Client: Which surface of the target, a bacterial cupin domain-containing protein, does this nanobody cover?

The target sequence is: MKIKRRSETPRATVPGSAGVTKQIIVGPDDGSDEIVLRYFSVSAGGSTPYHTHDFPHVVRIESGRGVAVNATQEEMPVAPGDYLYVAPDELHCFKNTGEDPFEFICIVPLRGELVGMPVALDDA

The starting nanobody is: EVQLVESGGGLVQAGGSLGLSCSASGLTSRIVLMGWYRQAPGKQREFVARISSSGYTRYADTVKGRFTISRDNAKNTVYLQMNSLKPEDTAVYYCSSLLYDNKEYWGQGTLVTVSS

Consultant: With each chain numbered sequentially, not by an antibody scheme, the nanobody's CDR2 loop covers an acidic patch around target Asp29 and Asp33, while CDR1 meets target Pro10 and Pro28. CDR3 spans the target strand bearing Lys22 and Ile24, the loop before it, and a short helix around Leu114. Framework residues meet the target's tail. All structures and binding effects here come from computation, and none is measured in a laboratory.

Client: What does swapping the binder's glutamate 104 to leucine do?

Consultant: Predicted affinity is far lower. In CDR3, Glu104 hydrogen-bonds to the backbone of target Val115 and Gly116 and rests against Leu114 and Met117. The mutant has no reliable pose, plausibly because leucine's side chain cannot form hydrogen bonds.

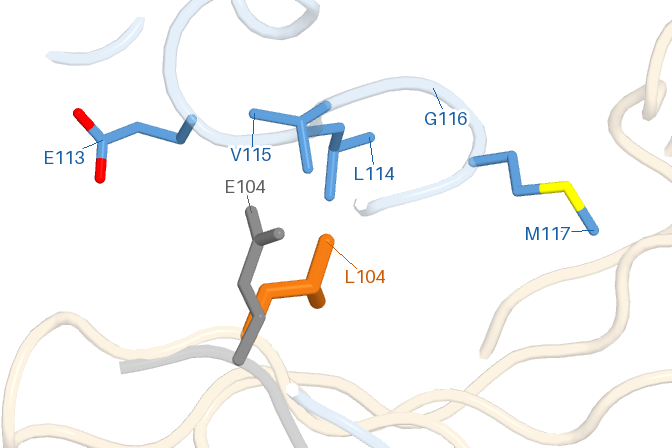
Glutamate 104 to leucine beside target Glu113 to Met117, with the old side chain gray, the new one orange and target residues blue. Throughout, dashed lines are the polar contacts of just the one model drawn; the text goes by what most predictions agree on, which may be fewer bonds.

Client: How about serine 54 to threonine with glutamate 104 to glutamine?

Consultant: That pair is predicted to impair binding severely. In CDR2, Ser54 hydrogen-bonds to target Asp29 through both backbone and side chain. Threonine's extra methyl might crowd it, while glutamine changes the charge and bonding pattern at 104. No dependable pose emerges, and neither swap can be blamed alone.

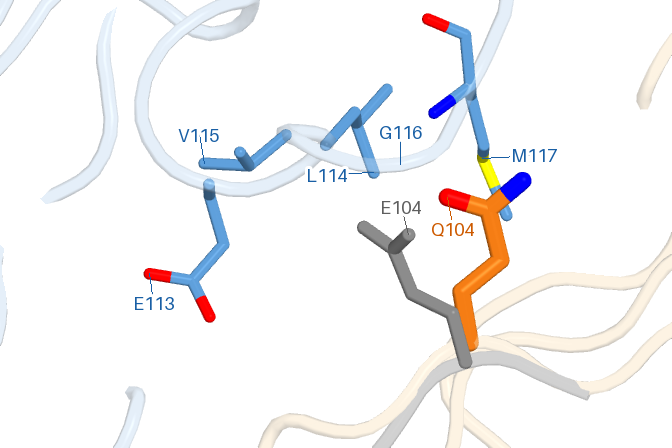
Glutamate 104 to glutamine, overlaid on the earlier pose, near target Glu113 to Met117.

Client: And arginine 30 to lysine with serine 54 to arginine?

Consultant: Predicted affinity is much lower than for the start, still the running best. Arg30 in CDR1 leans on target Pro10. An arginine at 54 would complement target Asp29 in charge but may be too long for serine's place. The mutant's placement is uncertain, as is each swap's share.

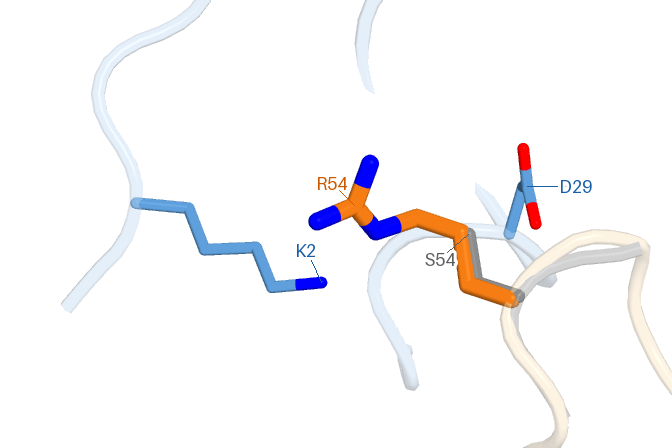
Serine 54 to arginine, superimposed on the earlier pose, with target Lys2 and Asp29.

Client: What of serine 29 to valine with tyrosine 56 to lysine?

Consultant: Binding is predicted to suffer greatly. Binder Ser29 only grazes target Pro10, but Tyr56 in CDR2 lies across target Asp29 to Gly31 and hydrogen-bonds to Lys2. Losing that broad ring may be why no clear pose forms, though the valine could contribute.

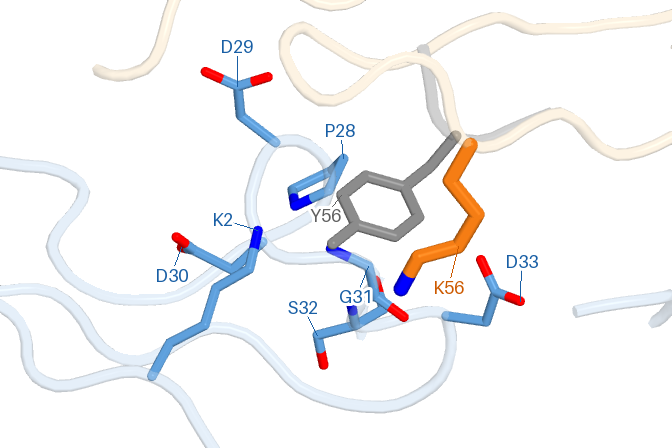
Tyrosine 56 to lysine, placed on the earlier pose, with target Lys2 and Pro28 to Asp33.

Client: Suppose serine 53 to isoleucine accompanies glutamate 104 to glutamine?

Consultant: Predicted affinity falls steeply, and the pose becomes unreliable. Binder Ser53 also hydrogen-bonds to target Asp29, and isoleucine replaces its hydroxyl with greasy bulk. The glutamine again comes with a partner, so its own effect remains unknown.

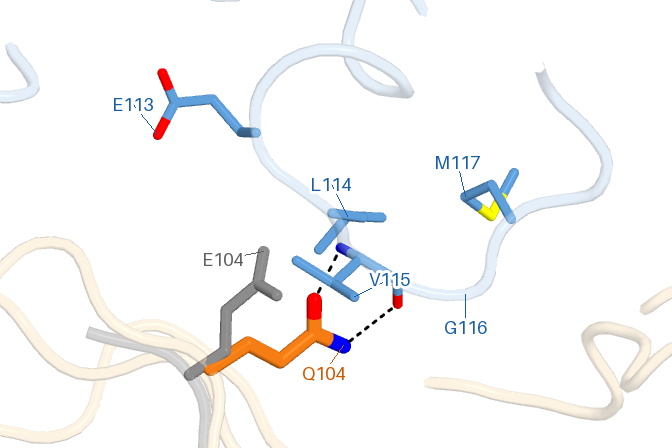
Glutamate 104 to glutamine beside target Glu113 to Met117.

Client: What happens with arginine 58 to aspartate?

Consultant: This swap is predicted to impair binding badly. Arg58 in CDR2 lies against target Asp123 and bonds to its backbone. The mutant finds no convincing position, perhaps because this acidic surface repels the new carboxylate.

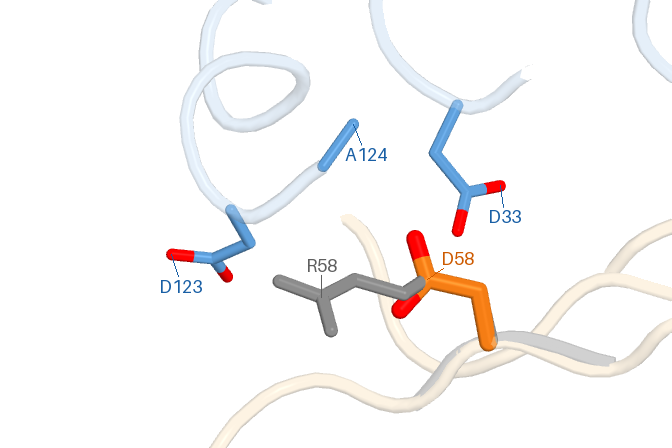
Arginine 58 to aspartate, overlaid on the earlier pose, with target Asp33, Asp123 and Ala124.

Client: And arginine 30 to histidine plus asparagine 102 to valine?

Consultant: Predicted affinity is far lower, with no trustworthy pose. Asn102 in CDR3 hydrogen-bonds to the backbone of target Ala12, Thr13 and Lys22, which valine's side chain cannot do. That is a likely cause, although histidine may also disturb the contact with target Pro10.

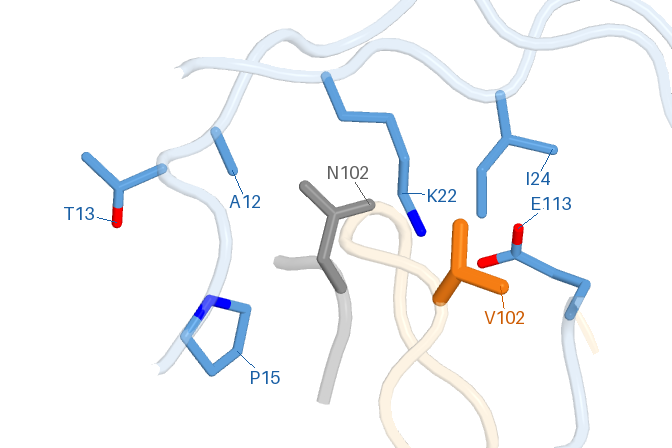
Asparagine 102 to valine, set on the earlier pose, with target residues including Ala12, Thr13 and Lys22.

Client: How does serine 54 to tyrosine fare alone?

Consultant: It is predicted to weaken binding sharply. Serine's close hydrogen bonding to target Asp29 gives way to an unsettled pose. Since this swap stands alone, it is better evidence that position 54 needs a small side chain, consistent with the threonine and arginine mutants.

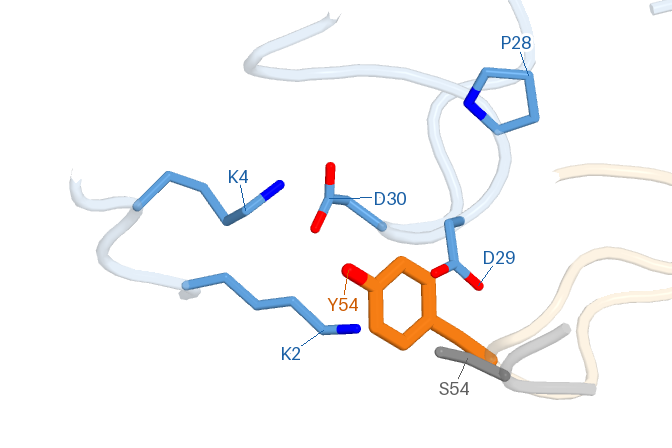
Serine 54 to tyrosine, superimposed on the earlier pose, with target Lys2, Lys4 and Pro28 to Asp30.

Client: What about serine 29 to leucine with lysine 103 to methionine?

Consultant: The mutant's predicted affinity is much lower. Lys103 in CDR3 rests on target Pro15, and Ser29 in CDR1 is peripheral. These modest contacts do not explain why the mutant lacks a clear pose.

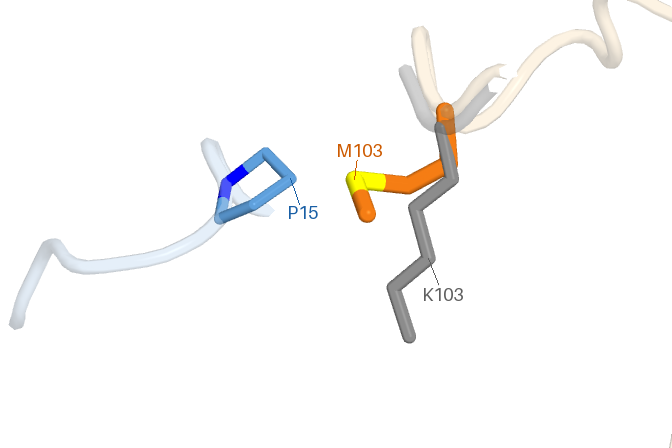
Lysine 103 to methionine, placed on the earlier pose, beside target Pro15.

Client: And serine 53 to histidine with serine 96 to asparagine?

Consultant: Together they are predicted to impair binding heavily, leaving no dependable pose. Histidine may fit poorly where Ser53 bonds to target Asp29. Ser96 in CDR3 only brushes target Met117, but an effect of asparagine cannot be excluded.

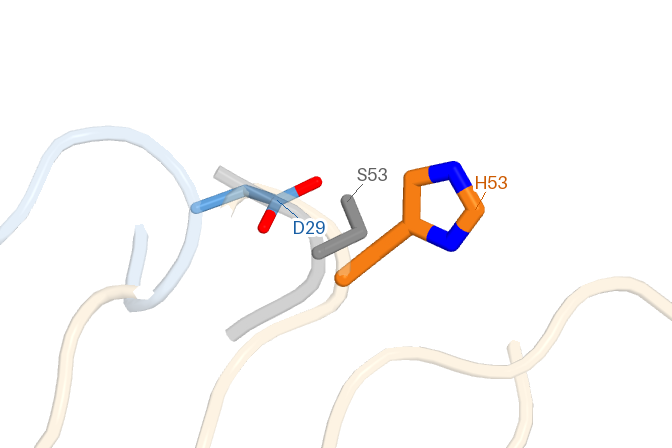
Serine 53 to histidine beside target Asp29.

Client: What comes of serine 96 to histidine with glutamate 104 to arginine?

Consultant: Predicted affinity is higher, and this mutant becomes the running best. Where serine hardly reached the target, His96 presses against target Leu114 and hydrogen-bonds to its backbone. Arg104 bonds to the backbone of target Gly112 and Glu113, replacing glutamate's bonds to Val115 and Gly116, despite lying near the positive target Lys22.

The pose shifts as well. Framework Tyr37 moves from target Met117 to Val115, where binder Trp106 joins it. Binder Ser54 loses its packing against target Asp29, and binder Arg58 its bond to target Asp123. Both new side chains can donate hydrogen bonds, which may suit the helix's exposed carbonyls, but neither earns the credit alone.

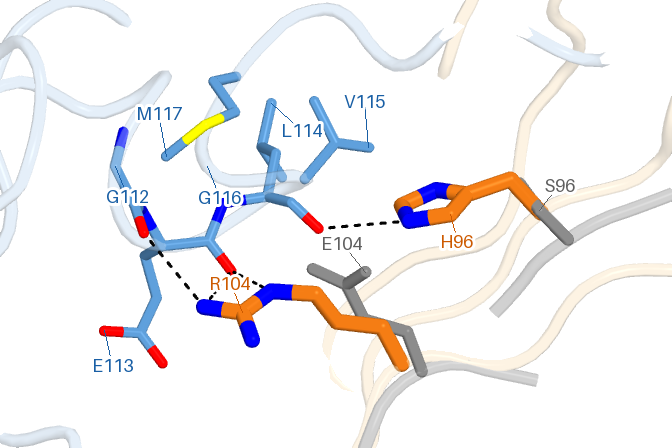
Serine 96 to histidine and glutamate 104 to arginine, with target Gly112 to Met117.

Client: Building on that, what does tyrosine 100 to glutamine do?

Consultant: Predicted affinity drops far below the running best. Tyr100 in CDR3 nestles against target Pro10 and Ile24. Glutamine probably cannot replace an aromatic ring on that nonpolar patch, and the mutant has no reliable placement.

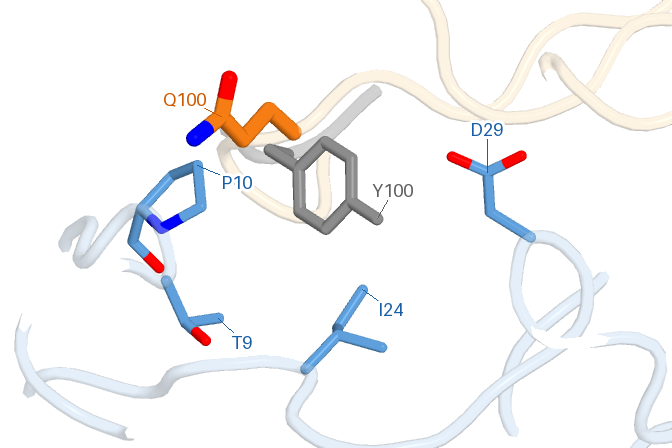
Tyrosine 100 to glutamine, overlaid on the earlier pose, with target Thr9, Pro10, Ile24 and Asp29.

Client: How about leucine 33 to threonine?

Consultant: It is predicted to improve binding, so it joins the running best. In CDR1, Leu33 touches target Pro28 and Leu114, whereas threonine keeps only Pro28. Binder Leu98 now settles against target Leu114, while binder Ser54 loses its bond to the backbone of target Asp29. A shorter side chain may leave CDR3 more room against the helix.

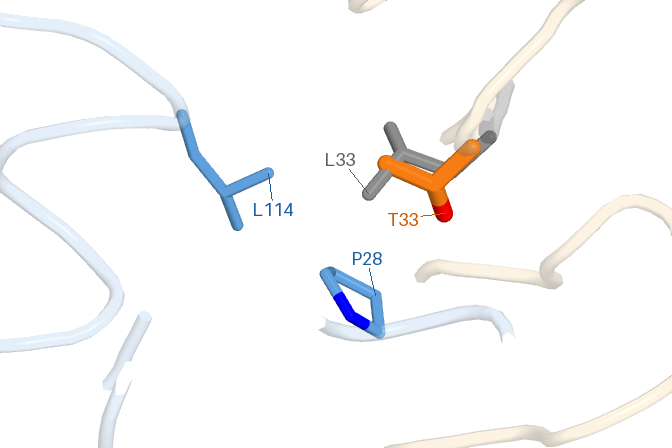
Leucine 33 to threonine with target Pro28 and Leu114.

Client: And histidine 96 to tyrosine with leucine 99 to isoleucine?

Consultant: Predicted affinity is far lower. His96 bonds to the backbone of target Leu114 and fits against Leu114 and Val115, but tyrosine merely skims Leu114. Binder position 99 also loses its faint touch on target Ile24. Losing histidine's contacts seems the likelier cause, though the swaps are not separated.

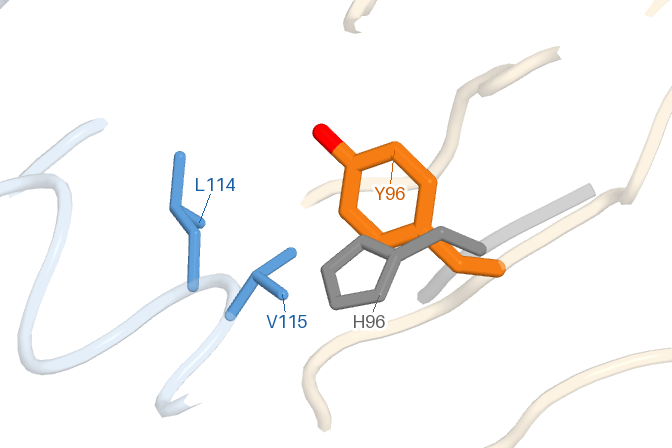
Histidine 96 to tyrosine with target Leu114 and Val115.

Client: What about threonine 33 to arginine with tyrosine 100 to serine?

Consultant: This pair is predicted to impair binding greatly, and no firm pose results. Arginine may crowd threonine's place by target Pro28, while serine removes the ring covering target Pro10 and Ile24. Either could be enough.

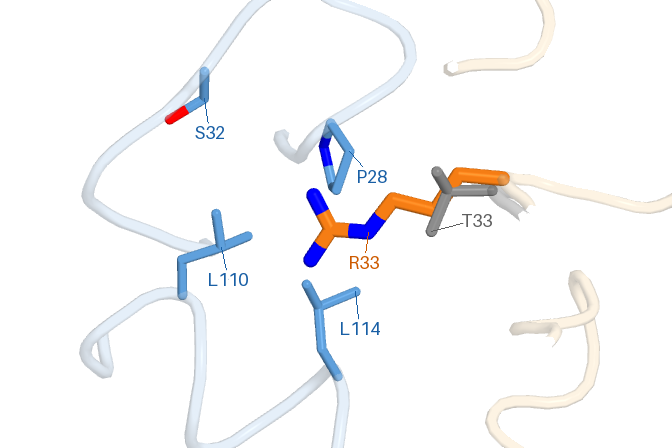
Threonine 33 to arginine, set on the earlier pose, with target Pro28, Ser32, Leu110 and Leu114.

Client: And threonine 33 to valine?

Consultant: Predicted affinity is essentially unchanged, so threonine stays. Valine only grazes target Pro28 and Leu114, where threonine sits against Pro28. Their similar shapes suggest that compact size matters more here than the hydroxyl.

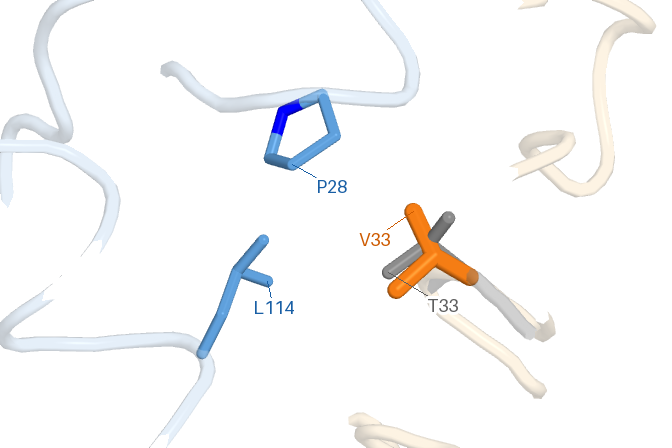
Threonine 33 to valine with target Pro28 and Leu114.

Client: Which design is best overall?

Consultant: It combines leucine 33 to threonine, serine 96 to histidine and glutamate 104 to arginine. Its predicted affinity is far higher than the start's, and its interface is modelled with confidence.

Its sequence is: EVQLVESGGGLVQAGGSLGLSCSASGLTSRIVTMGWYRQAPGKQREFVARISSSGYTRYADTVKGRFTISRDNAKNTVYLQMNSLKPEDTAVYYCHSLLYDNKRYWGQGTLVTVSS

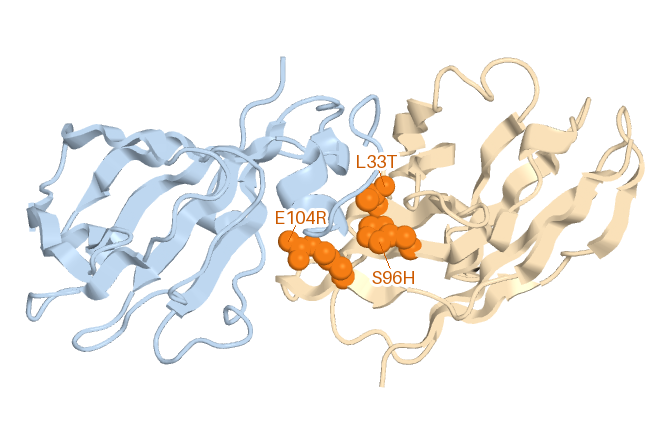
The whole final complex, with the target pale blue, the binder pale orange and the side chains that differ from the start as orange spheres.

Client: So what does this target want from a binder?

Consultant: The predictions favor hydrogen-bond donors facing the backbone of target Gly112 to Leu114, supplied jointly by binder His96 and Arg104. Around them, binder Tyr37, Leu98 and Trp106 provide nonpolar contact with that helix. They also favor a compact threonine or valine at binder position 33, an aromatic Tyr100 over target Pro10 and Ile24, and probably a polar Asn102 to bond with the target backbone.

In CDR2, the favored arrangement has small serines at 52 to 54 around target Asp29, the binder's Tyr56 ring alongside, and its Arg50 and Arg58 forming salt bridges with target Asp33. Single swaps argue against bulk at 54, an acid at 58, glutamine at 100 and leucine at 104. Paired swaps suggest, less firmly, avoiding large residues at 53, lysine at 56, tyrosine at 96 and valine at 102.